Researcher: This site on a bacterial HIT family protein is mostly loops, with greasy side chains scattered among charged groups and exposed backbone. A minibinder has to cover the former without stranding the latter.

The target sequence is: MQRDQSCVFCQIVAGDTPCFKIFEDADNLGFLDIFPNTEGFSVIVPKEHHRSDFSLAPEATVTSLVKAARQLAAKIAAAYEDVDRCAVVMEGMMIDHLHAKVIPLHRTAGEEPSPDEKHTARGDEYFEAYPGYITTKIMSRMADQDHLAAVAGKINAAGD

The starting binder, of 91 residues, is: LGELVSVKRFVFKDPLDAVYAIMYLLAAYVSAKNKDVDFEEVLDKVERIDEIGSFVLRAKNEERGRAYVIEVSKKDGGIEVVYREYELEEN

Predicted starting complex, target first:
Amino acid sequence: MQRDQSCVFCQIVAGDTPCFKIFEDADNLGFLDIFPNTEGFSVIVPKEHHRSDFSLAPEATVTSLVKAARQLAAKIAAAYEDVDRCAVVMEGMMIDHLHAKVIPLHRTAGEEPSPDEKHTARGDEYFEAYPGYITTKIMSRMADQDHLAAVAGKINAAGD
Amino acid sequence: LGELVSVKRFVFKDPLDAVYAIMYLLAAYVSAKNKDVDFEEVLDKVERIDEIGSFVLRAKNEERGRAYVIEVSKKDGGIEVVYREYELEEN
Repeated sequence: MQRDQSCVFCQIVAGDTPCFKIFEDADNLGFLDIFPNTEGFSVIVPKEHHRSDFSLAPEATVTSLVKAARQLAAKIAAAYEDVDRCAVVMEGMMIDHLHAKVIPLHRTAGEEPSPDEKHTARGDEYFEAYPGYITTKIMSRMADQDHLAAVAGKINAAGD
Repeated sequence: LGELVSVKRFVFKDPLDAVYAIMYLLAAYVSAKNKDVDFEEVLDKVERIDEIGSFVLRAKNEERGRAYVIEVSKKDGGIEVVYREYELEEN
């Protein structure tokens, strides 16, 4: 099993660094994030060390991880009556060990759902550079069509 | 400090791995009521480890009867974290 002694997630998988474990199968380990921005914010990782760019990780490893993340998401949603579902994110810019973040969406289900009104509002920030976080807010204005055609051309030319 | 119970030593290439390792150790073993450790402060010191050379974090968990000393230092090959757990002395 491939491990990296300098990787904190590898050390957690090995049991050398403790964690708050909430899921384990043969190939994956899930545990709570200790700097959560919402209760139940969690991380699930393959036990083997792979770099965090999921597009470069072995297909079987990514498939196994996504299946485990799906199970963890269901488990978390079952634990909280106010959580309709979890978001799953594979961004990977902080710790360079392949992982998915599993993030409960509180106050989206139950007797009196009360998500922040802003969750449906459109945003007005366009990021030319990665700002350290991701949002799914869409802009209120449609992009320029000639620019969209150019972007699509650029990406299609690289995708061979 | 009382008897040494445990020693763990880690070497990290990336400052964020070191910060997360320190914070997971503290979260698991140190009382939640111990508010002396600040993530931003730890991150700042780790990022500046080349300047300061080393620093020490001290914490305790009175319910477990334990004291913790985490020494963080710049070494060849990266950032060394040495975690020591001691019994608290009765005085």

How do they fit together?

Modeller: Every structure here is a prediction, and each verdict on binding comes from computation rather than measurement. The binder lays its first helix across the site. Its Y20 touches target V8, F35 and I95, while its Y24 meets target I12, C19, F31 and I34 and hydrogen-bonds to the backbone of L32. This design is the initial baseline.

Researcher: Trial 1 makes L16I and Y29F. Binder L16 rests on target M94, and Y29 on target P18.

Modeller: Predicted binding is essentially unchanged, so the baseline stays. I16 still meets M94, while F29 has no stable contact. The tyrosine's contact with P18 may therefore contribute little.

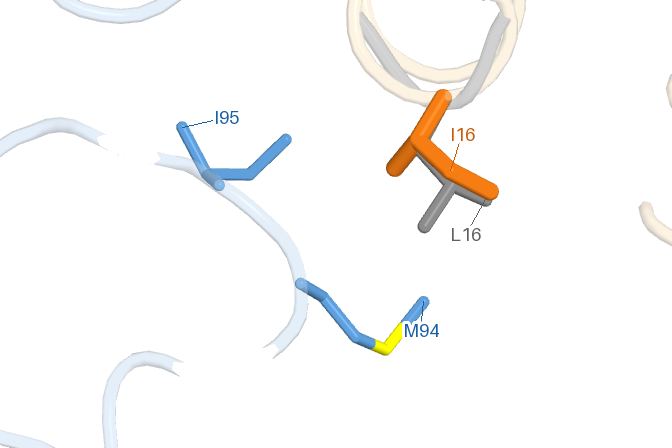
L16I near target M94 and I95, with the old side chain gray, the new one orange and target residues blue. Dashes in these pictures mark polar contacts in a single prediction; some don't hold up in repeat predictions, and the text doesn't count them.

Researcher: Trial 2 makes Y20L and M23D. Binder Y20 lies against target V8, F35 and I95, and M23 also touches that F35.

Modeller: The pair is predicted to diminish binding sharply, and is dropped. No reliable pose emerges. Leucine probably covers less of this nonpolar patch, and aspartate would put a charge against a phenyl ring.

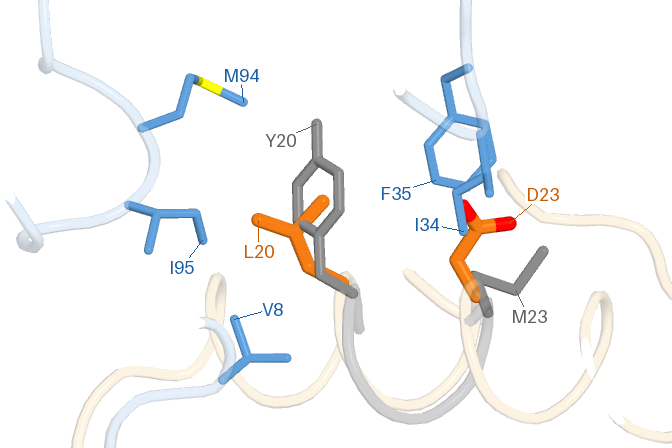
Y20L and M23D overlaid on the baseline pose, with target V8, F35 and I95.

Researcher: Trial 3 edits the same positions beside target F35, with Y20D and M23F.

Modeller: The calculation strongly disfavors this too, and cannot place the binder with confidence. A ring at position 23 evidently does not compensate for a charge at 20, though neither edit is tested alone.

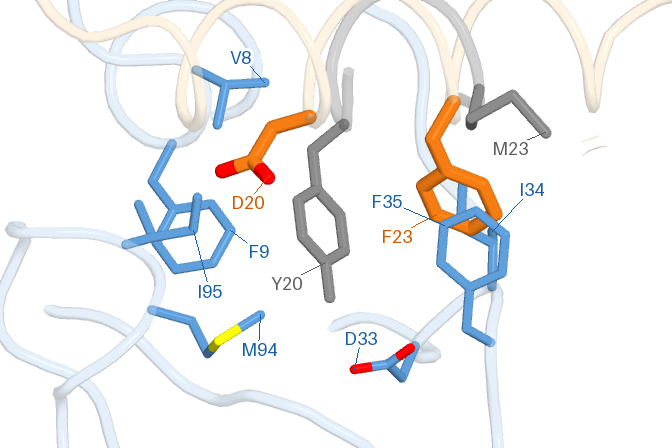
Y20D and M23F overlaid on the baseline pose, with target V8, F35 and I95.

Researcher: Trial 4 combines L16V and A27L. Binder L16 touches target M94, and A27 sits against target F20 and I34.

Modeller: This is expected to be a weaker binder, and the baseline holds. The pose is uncertain. Leucine may crowd a space that suits alanine, or valine may fall short of M94.

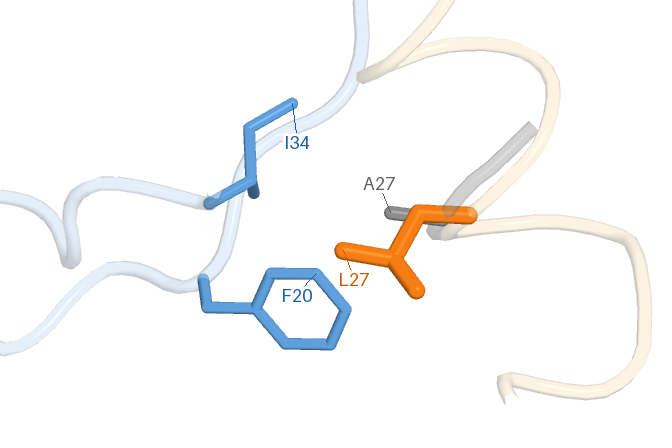
A27L overlaid on the baseline pose, with target F20 and I34.

Researcher: Trial 5 brings F12A and L16K. Binder F12 covers target S6, V8 and Q11, and L16 meets target M94.

Modeller: Together they are predicted to boost binding greatly, and become the baseline. A12 only grazes S6, but binder F10 shifts from target D16 onto S6, C7 and V8, while binder A21 loses V8. K16 keeps the M94 contact, plausibly through its hydrocarbon stem, with the charge left in water. These contacts do not readily explain so large a gain.

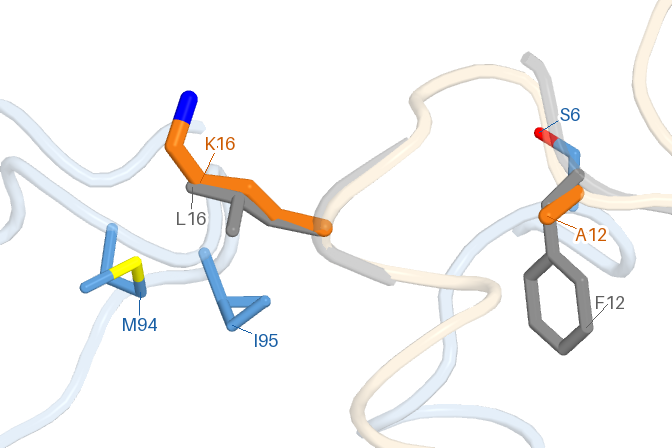
F12A and L16K with target S6, M94 and I95, the old binder overlaid on the new pose.

Researcher: Trial 6 is A28W alone. Binder A28 touches target P18, and its backbone hydrogen-bonds to target Q145.

Modeller: It is expected to hurt badly and is not kept. There is no trustworthy pose, so I can only suggest that this baseline struggles to accommodate the large ring.

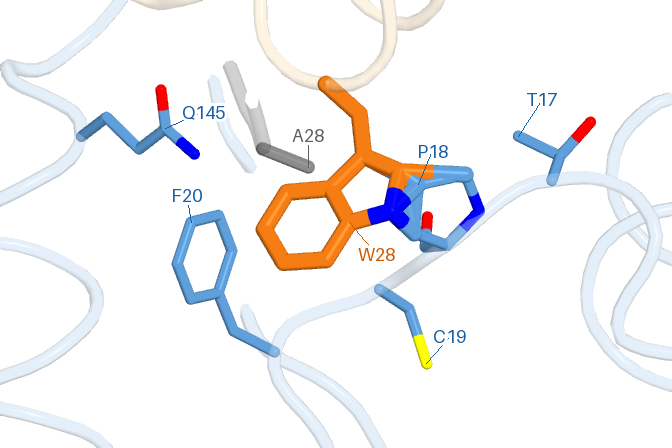
A28W with target P18, C19, F20 and Q145.

Researcher: Trial 7 pairs A28W with A12F. Binder A12 just brushes target S6, and A28 has its contacts with target P18 and Q145.

Modeller: The calculation favors this pair, which becomes the baseline. W28 spreads over target P18, C19 and F20 and keeps the backbone bond to Q145. F12 regains target S6, V8 and Q11, and binder F10 returns to target D16. Only position 12 differs from the previous trial, so tryptophan's effect depends on its context. Perhaps F12 steadies a pose in which the ring fits.

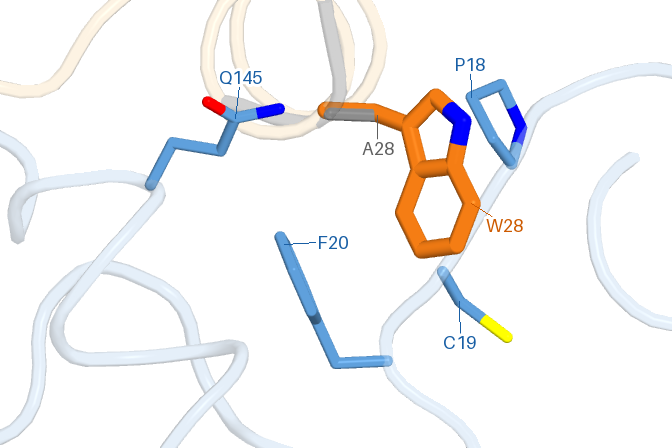
A28W with target P18, C19, F20 and Q145.

Researcher: Trial 8 makes L25A and D38T. Binder L25 leans on target P18, while D38 hardly reaches target S140 and R141.

Modeller: These edits are expected to help, and both carry forward. A25 all but releases P18, T38 settles against S140 and R141, and binder E40 gains a hydrogen bond to S140. Closer fit along this target loop may outweigh the lost leucine contact, but the edits share the credit.

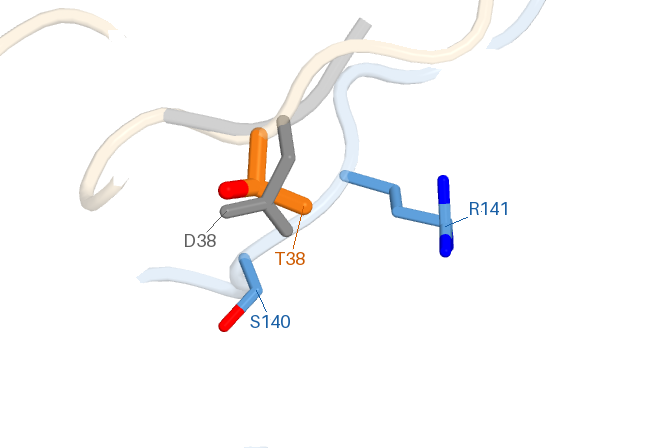
D38T with target S140 and R141.

Researcher: Trial 9 makes F12M and K13E. In this baseline, binder F12 touches target Q11, and K13 touches target S6.

Modeller: A much weaker binder is expected, so both are discarded. M12 reaches target S6, V8 and Q11, but E13 nearly leaves S6. Binder A21 loses target V8, and binder E63 comes near the like charge of target D146. Repulsion or the missing ring could contribute, and methionine's broader contact is no guarantee of a better design.

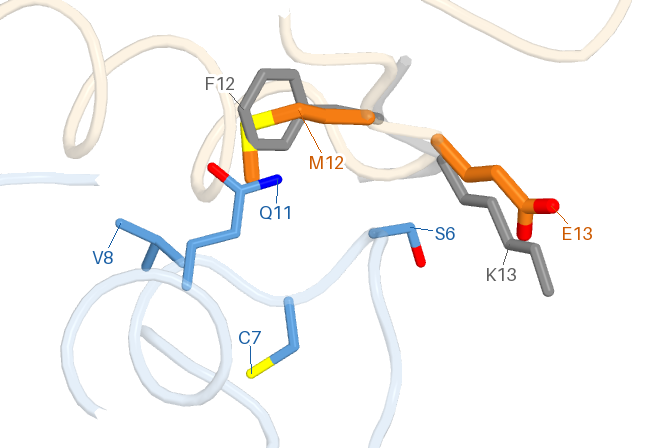
F12M and K13E with target S6, V8 and Q11.

Researcher: Trial 10 is K35V. Binder K35, in a loop, makes only glancing contact with target D144.

Modeller: This edit is predicted to boost binding and joins the baseline. V35 lies against target M142. Binder A32 now touches M142 too, and its backbone hydrogen-bonds to D144. A compact nonpolar group on methionine seems more useful than a lysine loosely near an acid.

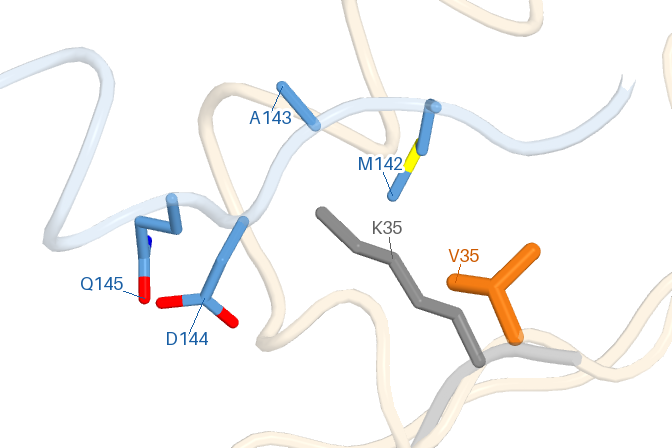
K35V with target M142 and D144.

Researcher: Trial 11 is L26K. Binder L26 also contacts target M142.

Modeller: The calculation heavily disfavors it, leaving the baseline intact. K26 still reaches M142, but binder A32 loses it. The likely cost is bringing a charge into a nonpolar cluster. Lysine is acceptable beside target M94, so the surroundings appear to matter as much as the methionine itself.

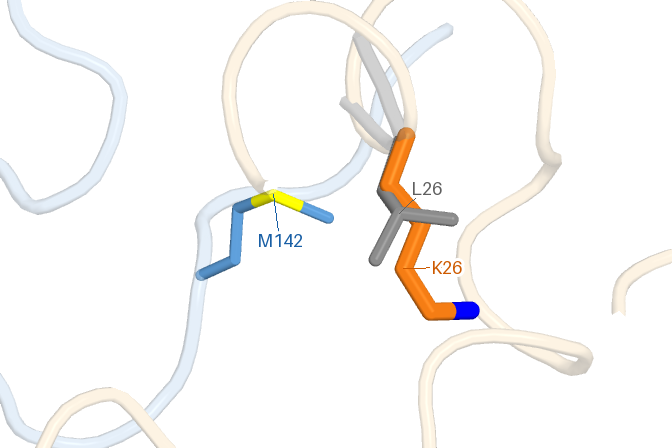
L26K with target M142.

Researcher: Trial 12 combines F10R and M23I. Binder F10 rests on target Q11 and D16, and M23 bridges target F35 and M142.

Modeller: They are expected to hurt considerably and are not adopted. Yet R10 forms a salt bridge and a hydrogen bond with D16, I23 adds target I34, and binder D36 pairs with target R141. Binder A27 does lose M142. The contacts leave the drop largely unexplained, although exposed salt bridges often gain little over contact with water.

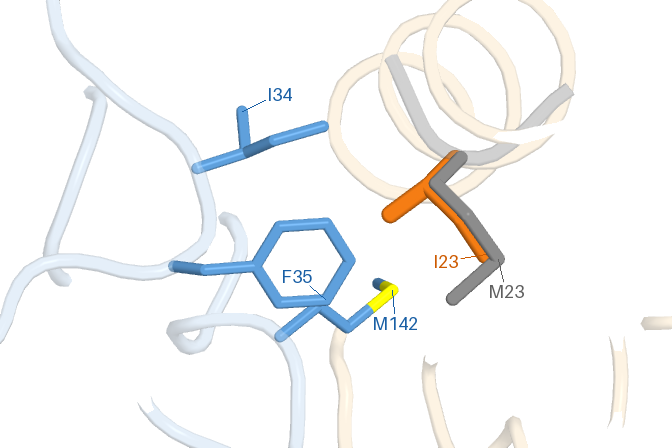
M23I with target I34, F35 and M142.

Researcher: Trial 13 makes Y29I and E40L. The backbone of binder Y29 hydrogen-bonds to target Q145, and E40 hydrogen-bonds to target S140.

Modeller: Binding is predicted to diminish steeply, so the baseline remains. Neither new residue holds a lasting contact. Binder L26 also loses target M142, A32 its bond to target D144, and F39 its contact with target M94. Leucine's side chain cannot hydrogen-bond, and the wider losses suggest that this whole edge loosens.

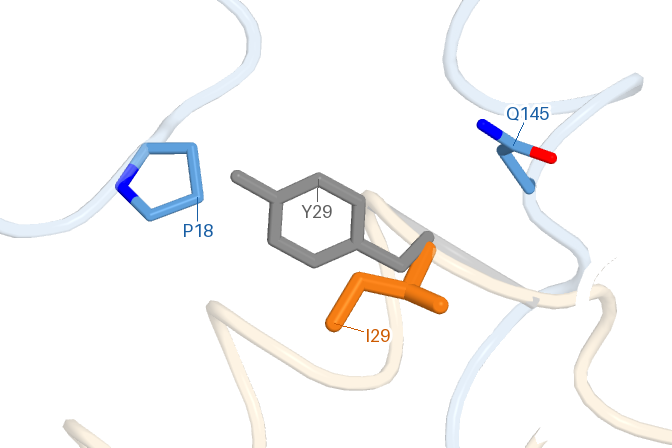
Y29I with target P18 and Q145.

Researcher: Trial 14 is V11M. Binder V11 only skims target Q5 and S6.

Modeller: The calculation is about indifferent, and valine stays. M11 skims the same residues plus target Q11, so the position is probably too peripheral for extra length to matter.

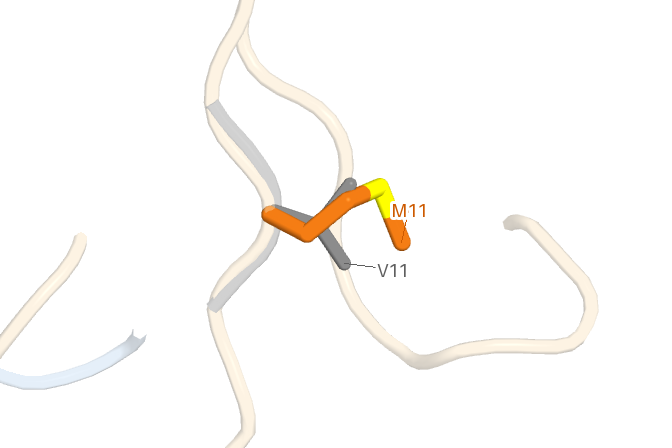
V11M, with no target residue close enough to be drawn.

Researcher: Trial 15 makes V30L and S31H. Binder V30 lightly touches target M142 and Q145, and S31 lightly touches target D144 and Q145.

Modeller: The result is expected to be a far weaker binder and is set aside. L30 has no persistent contact, and H31 just grazes target D146. The backbone bonds from binder W28 to Q145 and A32 to D144 disappear, as does A32's contact with M142. Larger side chains may push this loop out of position.

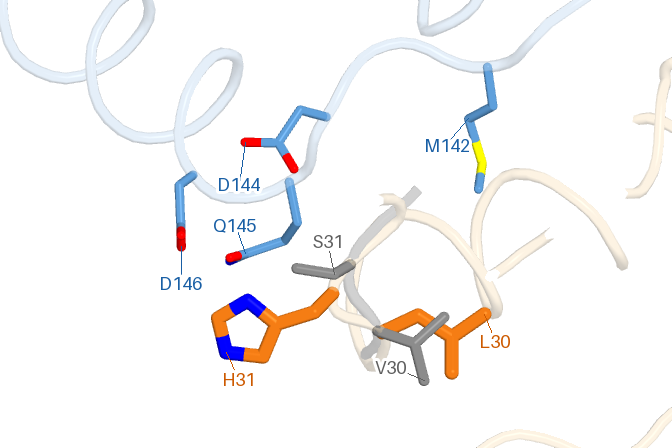
V30L and S31H with target M142, D144, Q145 and D146.

Researcher: Trial 16 makes M23R and L26F. Both original binder residues touch target M142, and M23 also touches target F35.

Modeller: The pair is strongly disfavored by the calculation and goes no further. No dependable pose is found. A buried arginine charge or crowding by phenylalanine could each disrupt this cluster.

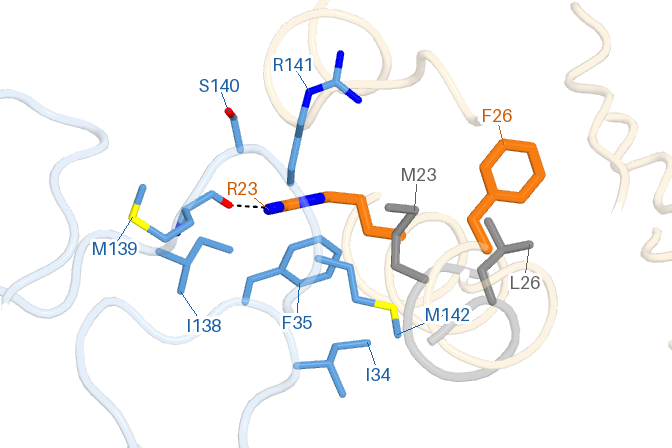
M23R and L26F overlaid on the baseline pose, with target F35 and M142.

Researcher: Trial 17 makes A21L and A32Y. Binder A21 touches target V8, while A32 meets target M142 and D144 and bonds to the latter through its backbone.

Modeller: These are predicted to diminish binding greatly, and neither is kept. L21 moves to target Q11 and T17. Y32 touches D144 but gives up the hydrogen bond and M142. Added bulk probably spoils a close approach at one or both positions.

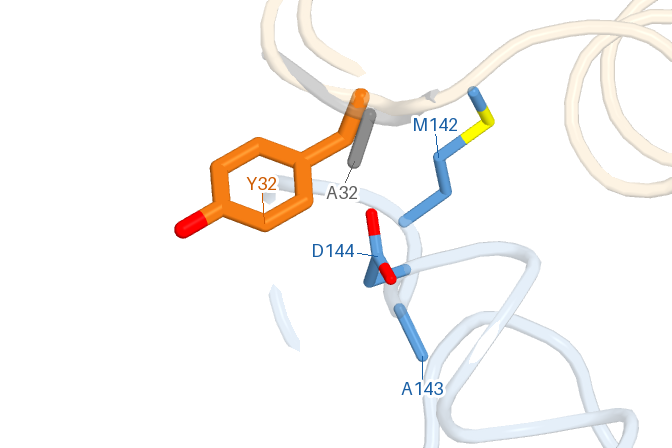
A32Y with target M142, A143 and D144.

Researcher: Which design comes out best overall?

Modeller: The baseline from trial 10, carrying L16K, L25A, A28W, K35V and D38T, with F12 restored. It is expected to be a much stronger binder than the start, and its interface is modelled with confidence.

Its sequence is: LGELVSVKRFVFKDPKDAVYAIMYALAWYVSAKNVDVTFEEVLDKVERIDEIGSFVLRAKNEERGRAYVIEVSKKDGGIEVVYREYELEEN

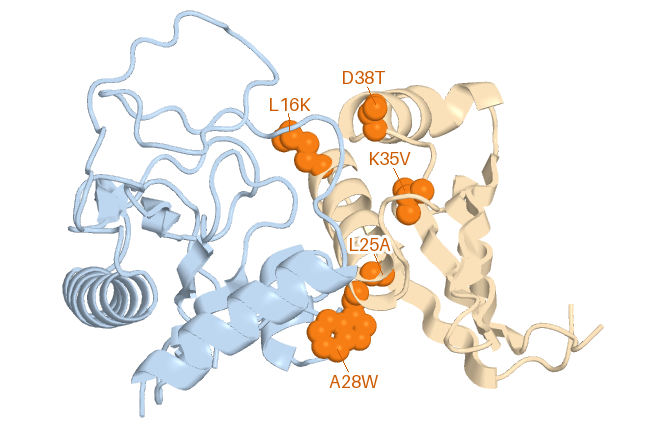
The final complex, with the target pale blue, the binder pale orange and side chains that differ from the start as orange spheres.

Researcher: What does this target want from a binder?

Modeller: The predictions favor an aromatic helix face, with binder Y20 on target V8, F35 and I95, Y24 bonding to the backbone of target L32, and W28 over target P18, C19 and F20, provided binder F12 is present. Y24 is never edited, so its role rests on contacts alone. At the edges, they favor binder F10 on target Q11 and D16, and K16 on target M94.

Around target M142 they favor nonpolar binder residues: M23, L26, A27, A32 and V35. Binder T38 and E40 supply polar partners near target S140, with F39 covering target F35, M94 and I138.

They argue against charge at binder positions 20, 23 and 26, extra bulk at 21, 27 and 30 to 32, and losing the backbone bonds to target D144 and Q145. Of those warnings, only the charge at 26 is tested alone, so the rest remain inferences from paired edits.